A tryptophan, flanked by histidine, valine and leucine side chains, marks the binding site on the target, an ANTAR domain-containing protein from Streptomyces. The designs are a ranked series of variants of an 84-residue minibinder. All structures here are modeled, and every effect on binding is a prediction rather than a measurement.

Target sequence: MTDNKDLLDEIAALQREVEQLRHALVSHAVVDQAIGVLRAVHGLDGQESWDVLQRVSQNTNVKLREVAEDVLRWAASGRLPDGIDPALREAVTAVDPTLRRPVLAPGHRGPRGTARPAPSGAEQWADGAATP

Starting binder: PRLLRAFYDELRARGVSEEEARERTRAFRAFLEEFGEERLRALSLDEAFDEFLSFLYRNPIYGAAFDITFGELQEVFKAVLRSQ

Modelled complex:
């Protein structure tokens, strides 16, 4: 004979688990969306964009999900928190130094491949040399 | 089980709520089960943490772990593994 209280307890536990999973999926999706923004705005690949978010979180001591949310708001409104803006610029430069300091000195090189206009990053996208 | 208890206790000591500490400890348990403790011991602490982050990213159901700074998560992770 099943106790009605036991069934109600099980329902409550399952409802808490569902809510926990929904939160986890939202947090992950926000980070994925921020990666997409960085790819579009700075021409970074997925790994580079992930590295940028990690660096910003580490250097600002802000939660990774919150950094990602700031990036999404910036894509929508053009505004970043004062502490996030410089950290993001530094992280992008650290991942691809050629993006932040236009160098007229002899040591600067454009995209690989005989100084063609296409950037080498686009041709070296993950999962292979071309595309599946 | 000593690693899981240590991980939970370290999170709680840093002010992580009971519910959040359980969530993150479930992620750590899943990582240990998939990656293997022997493989983990063959890595430096930095390499081991990188593998943990990669695991979290590949497994969206543990995305709540992104509600922590990477510095704090790293300190917890390394403190626990160093104590083994």
């Amino acid at each position: 004979m099943t106790d009605n209280k036991d069934l109600l307890d099980e329902i409550a536990a399952l409802q808490r688990e569902v809510e926990q999973l929904r939160h986890a999926l939202v947090s992950h999706a926000v980070v994925d969306q921020a990666i997409g923004v960085l790819r579009a705005v700075h021409g970074l690949d997925g790994q580079e964009s992930w590295d940028v978010l990690q660096r910003v979180s580490q250097n600002t001591n802000v939660k990774l999900r919150e950094v990602a949310e700031d990036v999404l708001r910036w894509a929508a409104s053009g505004r970043l928190p004062d502490g996030i803006d410089p950290a993001l610029r530094e992280a992008v430069t650290a991942v691809d130094p050629t993006l932040r300091r236009p160098v007229l000195a002899p040591g600067h090189r454009g995209p690989r491949g005989t100084a063609r206009p296409a950037p080498s990053g686009a041709e070296q996208w993950a999962d292979g040399a071309a595309t599946p | 089980p000593r690693l899981l208890r240590a991980f939970y206790d370290e999170l709680r000591a840093r002010g992580v709520s009971e519910e959040e500490a359980r969530e993150r400890t479930r992620a750590f348990r899943a990582f240990l089960e998939e990656f293997g403790e022997e493989r983990l011991r063959a890595l430096s602490l930095d390499e081991a943490f990188d593998e943990f982050l990669s695991f979290l990213y590949r497994n969206p159901i543990y995305g709540a772990a992104f509600d922590i700074t990477f510095g704090e998560l790293q300190e917890v992770f390394k403190a626990v593994l160093r104590s083994q």

Each trial changes the incumbent, the best design so far, and is compared with it.

## Position 53 to methionine

What does L53M do in binder helix 4, where Leu53 only grazes the target's Trp50 and Gln54?

Predicted affinity rises sharply, and this variant becomes the incumbent. Met53 packs against both residues, probably because its longer, flexible chain reaches them more easily. The binder also gains backbone hydrogen bonds from Ile68 to target Leu64 and from Phe70 to target Ser57, although Phe70 stops packing against target Trp50 and Leu64.

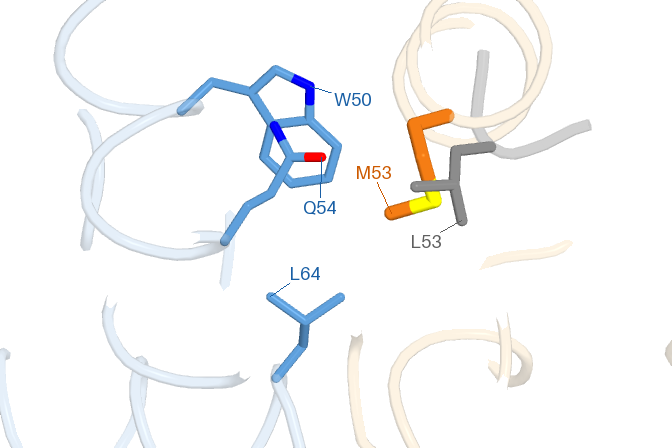
L53M, with the old side chain gray, the new one orange, and target Trp50, Gln54 and Leu64 blue. Here and below, any dashes link polar atoms that lie close in one sampled model; the text goes by what most predictions agree on, which may be fewer bonds.

## Position 53 to tyrosine

How does M53Y fare, given that the methionine rests against target Trp50 and Gln54?

It is strongly disfavored by the calculation. No reliable bound arrangement emerges, but a rigid ring may not fit where methionine can bend.

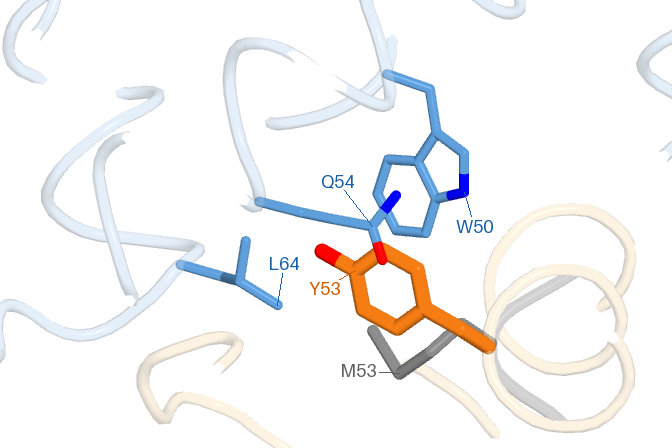
M53Y laid onto the incumbent's pose, beside target Trp50, Gln54 and Leu64.

## Position 66 to valine

The binder's loop residue Phe66 touches target His28, Val31, Trp50 and Leu64, and its backbone pairs with those of Leu64 and Arg65. What follows from F66V?

The variant is far less likely to bind, by the model, which cannot place it with confidence. Valine is hydrophobic but presumably too short to fill the ring's space.

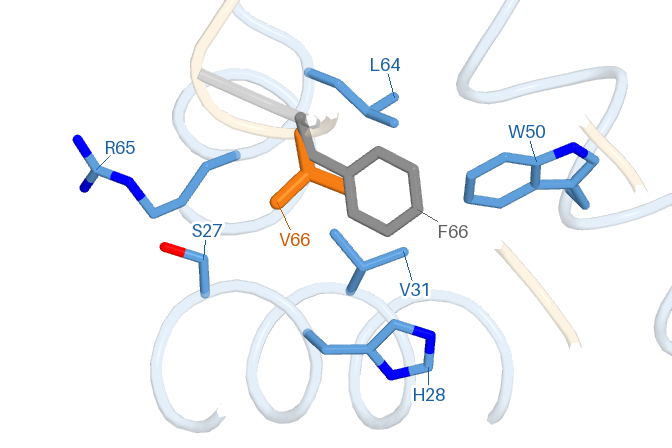
F66V among target Ser27, His28, Val31, Trp50, Leu64 and Arg65.

## Positions 68 and 70

Binder Ile68 pairs its backbone with target Leu64, while Phe70, in helix 5, contacts target Gln54, Ser57 and Gln58. What do I68D and F70D do together?

Predicted affinity falls steeply. The pose shifts, with Asp68 forming a salt bridge to target Arg65 and Asp70 lying against target Asn61 and Lys63. Binder Pro60 and Phe66 both leave target His28. The charge pair seems a poor exchange for the lost packing, though neither change is tested alone.

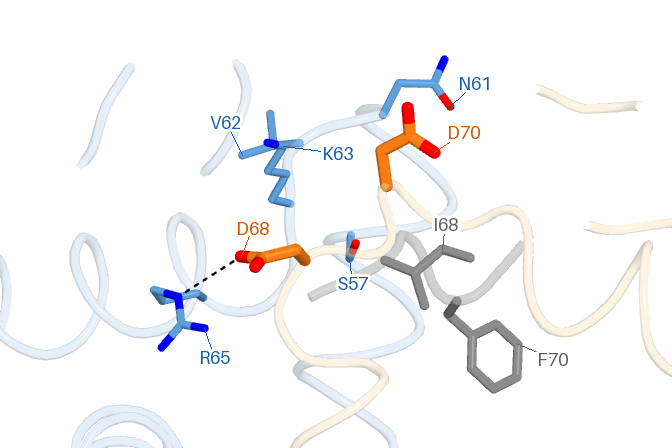
I68D and F70D near target Asn61, Lys63 and Arg65, with the old binder laid onto the new pose.

## Positions 50 and 61

What about D50R with I61G, when binder Asp50 has no steady target contact and loop residue Ile61 sits against target Leu21?

The predicted effect is strongly negative. Gly61 merely brushes target Ala24, the binder moves, and hydrogen bonds to target Gln20 and His23 disappear. Losing a hydrophobic contact and loosening the loop could explain this, but the charge reversal may contribute.

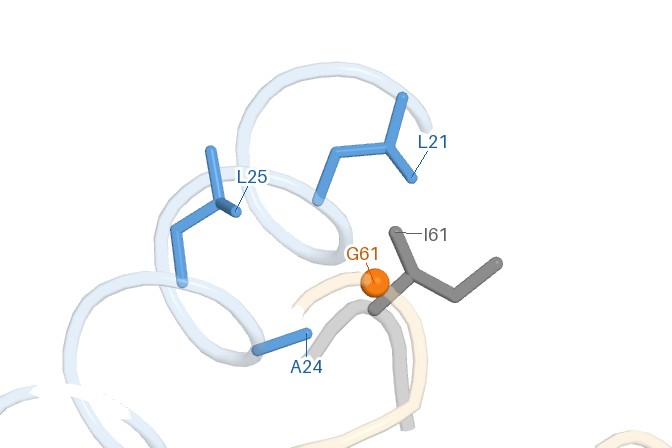
I61G beside target Leu21, Ala24 and Leu25.

## Position 69 to alanine

Binder Thr69 lies along a target loop, at Asn61, Val62 and Lys63. How does T69A compare?

The calculation disfavors it heavily. Ala69 keeps the first two contacts but loses Lys63, and binder Phe70 replaces Met53 against target Trp50. The missing hydroxyl may matter beside this largely polar loop.

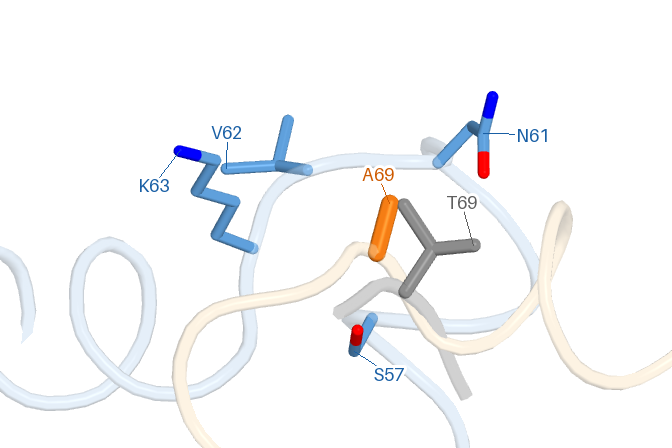
T69A with target Ser57, Asn61, Val62 and Lys63.

## Positions 62 and 63

In the binder's loop, Tyr62 skims target Ala24, and Gly63 skims target Ala24, Ser27 and His28. What comes of Y62M plus G63S?

Binding becomes much less likely, by the model, and no trustworthy pose results. Such light contacts do not explain the drop; either original residue might help shape the loop.

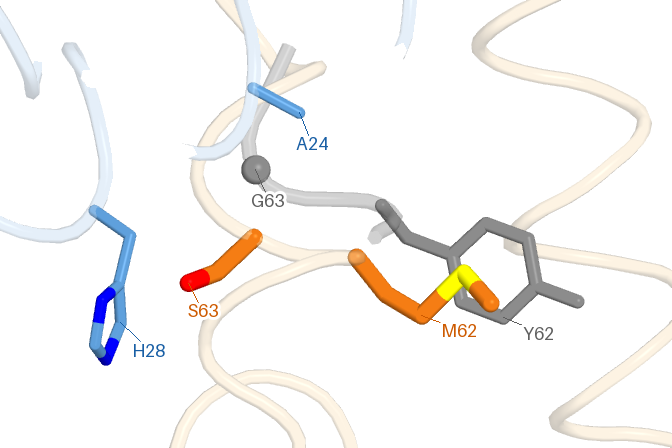
Y62M and G63S near target Ala24 and His28.

## Position 56

Does L56I matter, when Leu56 in binder helix 4 hardly reaches target His28?

Yes, predicted affinity falls. Ile56 makes the same faint contact, but binder Met53 loses target Gln54. Branching closer to the backbone may disturb how the helix sits.

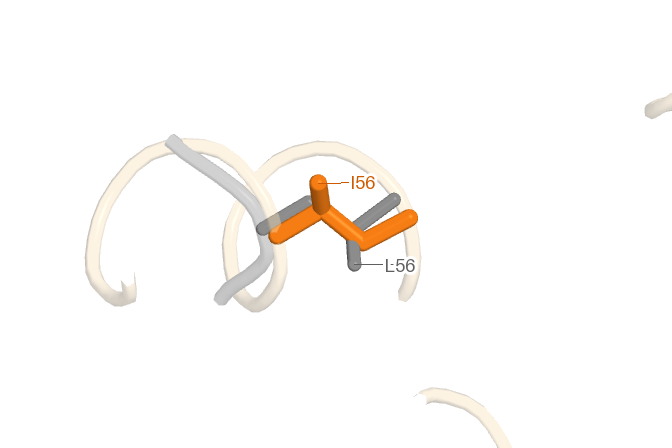
L56I, with no target residue close enough to draw.

## Position 57

Tyr57, also in binder helix 4, packs against target His28, Asp32, Ile35, Trp50 and Trp125, and hydrogen-bonds to Asp32 and Trp125. What is the effect of Y57F?

The predicted effect is negative. In a shifted pose, Phe57 retains a backbone hydrogen bond to His28 and packing with Ile35 and Trp50, but loses Asp32 and Trp125. The hydroxyl probably anchors the ring to these polar partners.

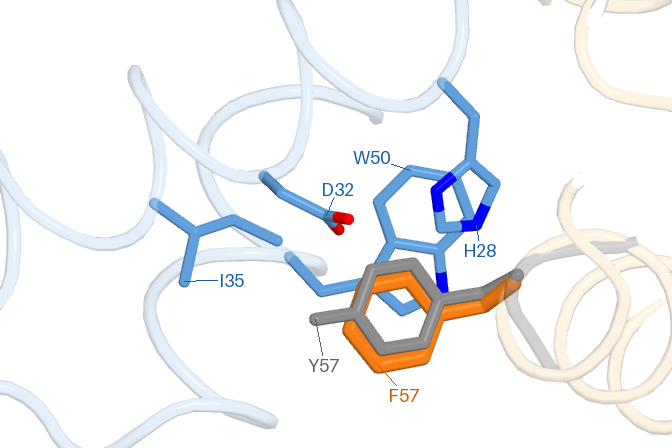
Y57F with target His28, Asp32, Ile35 and Trp50, the old binder laid onto the new pose.

## Positions 24 and 69

Arg24, in binder helix 2, makes no lasting target contact, while Thr69 meets target Asn61, Val62 and Lys63. How do R24L and T69S fare together?

The pair is favored by the calculation, and both changes join L53M in the incumbent. Ser69 hydrogen-bonds to Asn61 and packs against Asn61 and Val62. Binder Phe70 regains target Trp50 and Leu64, while binder Met53 leaves Trp50 and binder Asp67 loses its salt bridge to target Arg65. Alanine at 69 gives similar packing without the hydrogen bond, which suggests that the hydroxyl helps, but the share due to R24L is unknown.

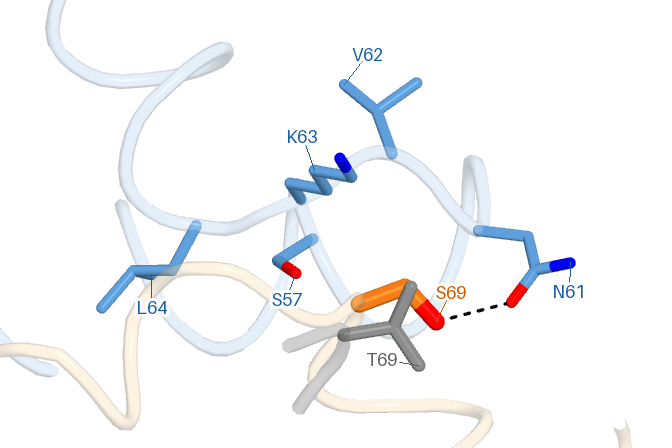
T69S beside target Asn61, Val62, Lys63 and Leu64.

## Position 74

What does Q74S do in binder helix 5, where Gln74 just brushes target Gln58?

Predicted affinity is essentially unchanged, and the incumbent stays. Ser74 touches Gln58 just as lightly, suggesting a peripheral position.

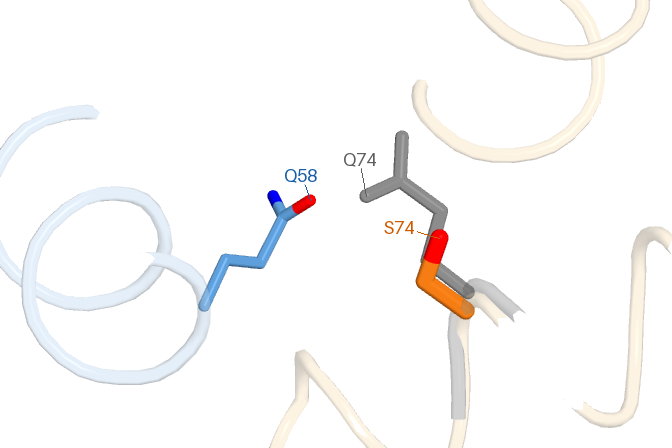
Q74S next to target Gln58.

## Positions 60 and 71

Binder Pro60 rests on target His28, and binder Gly71 lightly touches target Ser57, Gln58 and Asn61. What happens with P60T and G71T?

The calculation strongly disfavors the pair and finds no dependable pose. Losing proline may relax the loop, or threonine at 71 may crowd the target; the trial cannot separate the two.

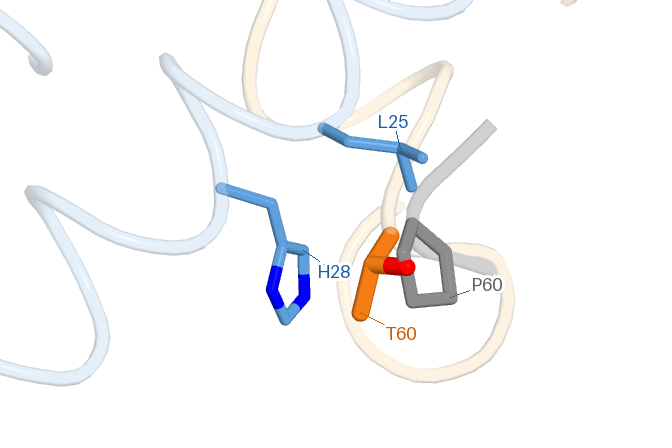
P60T laid onto the incumbent's pose, near target Leu25 and His28.

## Position 66 to aspartate

Binder Phe66 now nestles among target Ser27, His28, Val31, Trp50 and Leu64. Where does F66D lead?

It leads to a large fall in predicted affinity. Asp66 hydrogen-bonds to Ser27 and forms a salt bridge with target Arg65, but the hydrophobic packing and backbone pairing at this position vanish. Binder Tyr57 also loses its hydrogen bonds to target His28 and Asp32. Polar contacts apparently cannot replace the ring.

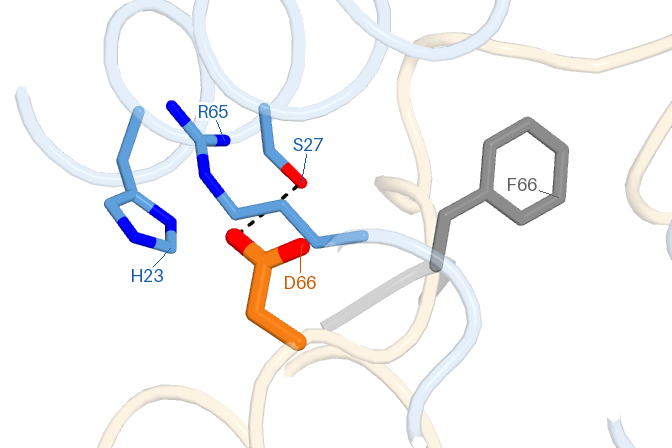
F66D with target His23, Ser27 and Arg65, the old binder laid onto the new pose.

## Positions 23 and 67

How do E23R and D67Y compare, with binder Glu23 scarcely meeting target Gln20, and binder Asp67 only skimming target Lys63 and Arg65?

The variant is far less likely to bind, by the model, and its placement is uncertain. The contacts offer little explanation, though removing two negative charges might weaken attraction to the target's basic residues.

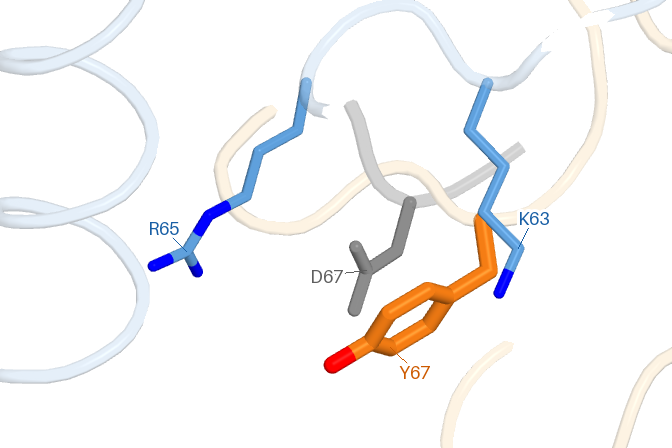
D67Y laid onto the incumbent's pose, beside target Lys63 and Arg65.

## Position 66 to tyrosine

What if F66Y adds a hydroxyl to the ring that lies among target Ser27, His28, Val31, Trp50 and Leu64?

The predicted effect is negative. Tyr66 keeps the packing and backbone pairing and adds a hydrogen bond to His28, but binder Tyr57 loses its bonds to target His28 and Asp32. The new hydroxyl may disrupt that neighboring network.

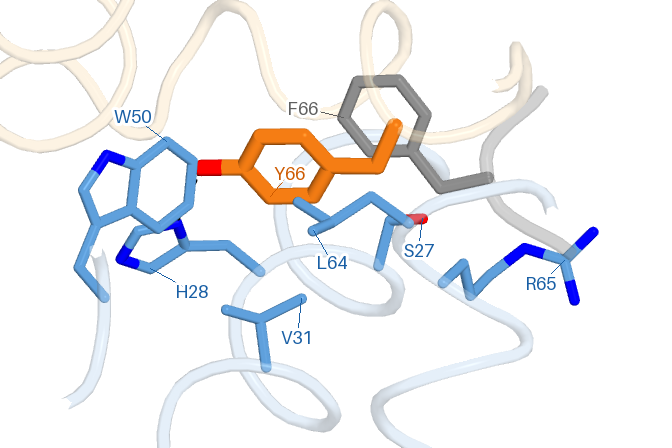
F66Y among target Ser27, His28, Val31, Trp50 and Leu64.

## Positions 66 and 67

With binder Phe66 in that same pocket and Asp67 grazing target Lys63 and Arg65, what do F66W and D67Y bring?

Predicted affinity falls a long way. Trp66 lies instead against target His23, Ser27 and Arg65, and Tyr67 makes only faint contacts. Binder Tyr57 and Ile68 lose hydrogen bonds to the target. Tryptophan may be too large for the pocket, although D67Y could share responsibility.

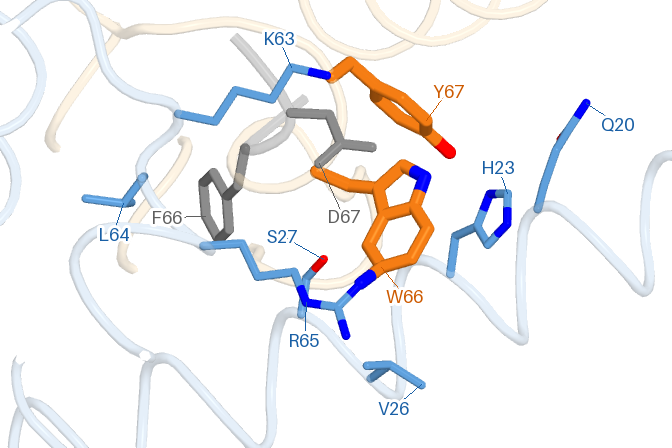
F66W and D67Y near target Gln20, His23, Ser27, Lys63 and Arg65.

## What the target wants

The best design carries R24L, L53M and T69S. The calculation favors it strongly over the start and models its interface with confidence.

Final binder: PRLLRAFYDELRARGVSEEEARELTRAFRAFLEEFGEERLRALSLDEAFDEFMSFLYRNPIYGAAFDISFGELQEVFKAVLRSQ

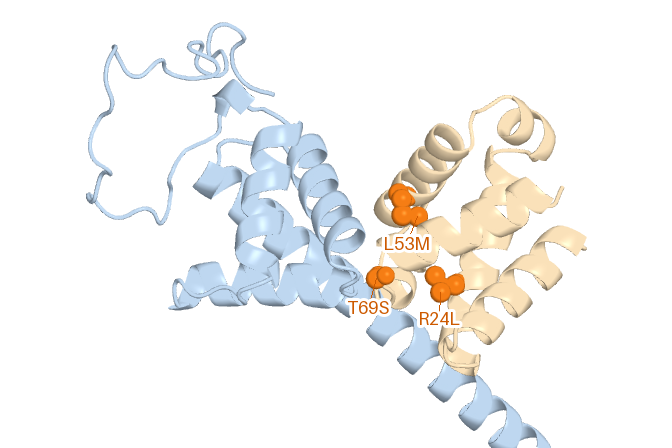
The final complex, with the target pale blue, the binder pale orange and side chains that differ from the start as orange spheres.

The predictions favor an interface built on two binder aromatics: phenylalanine at 66, among target His28, Val31, Trp50 and Leu64, and tyrosine at 57, with its hydroxyl reaching target Asp32. Around them, they favor flexible methionine at 53, leucine at 56 and probably a small hydroxyl-bearing residue at 69, facing target Asn61. The best design also keeps hydrophobic packing from its Pro60, Ile61 and Phe70, and backbone pairing from positions 66 and 68 to the target's Leu64–Arg65 stretch.

By the model, the changes to avoid are tyrosine at 53, smaller, charged or bulkier residues at 66, and removal of the hydroxyl at 57 or 69. Paired changes that replace binder Gly63, Asp67 or Gly71 are also disfavored, though individual blame is uncertain. A new salt bridge or hydrogen bond brings no predicted gain when it comes at the cost of the contacts made by binder Tyr57 and Phe66.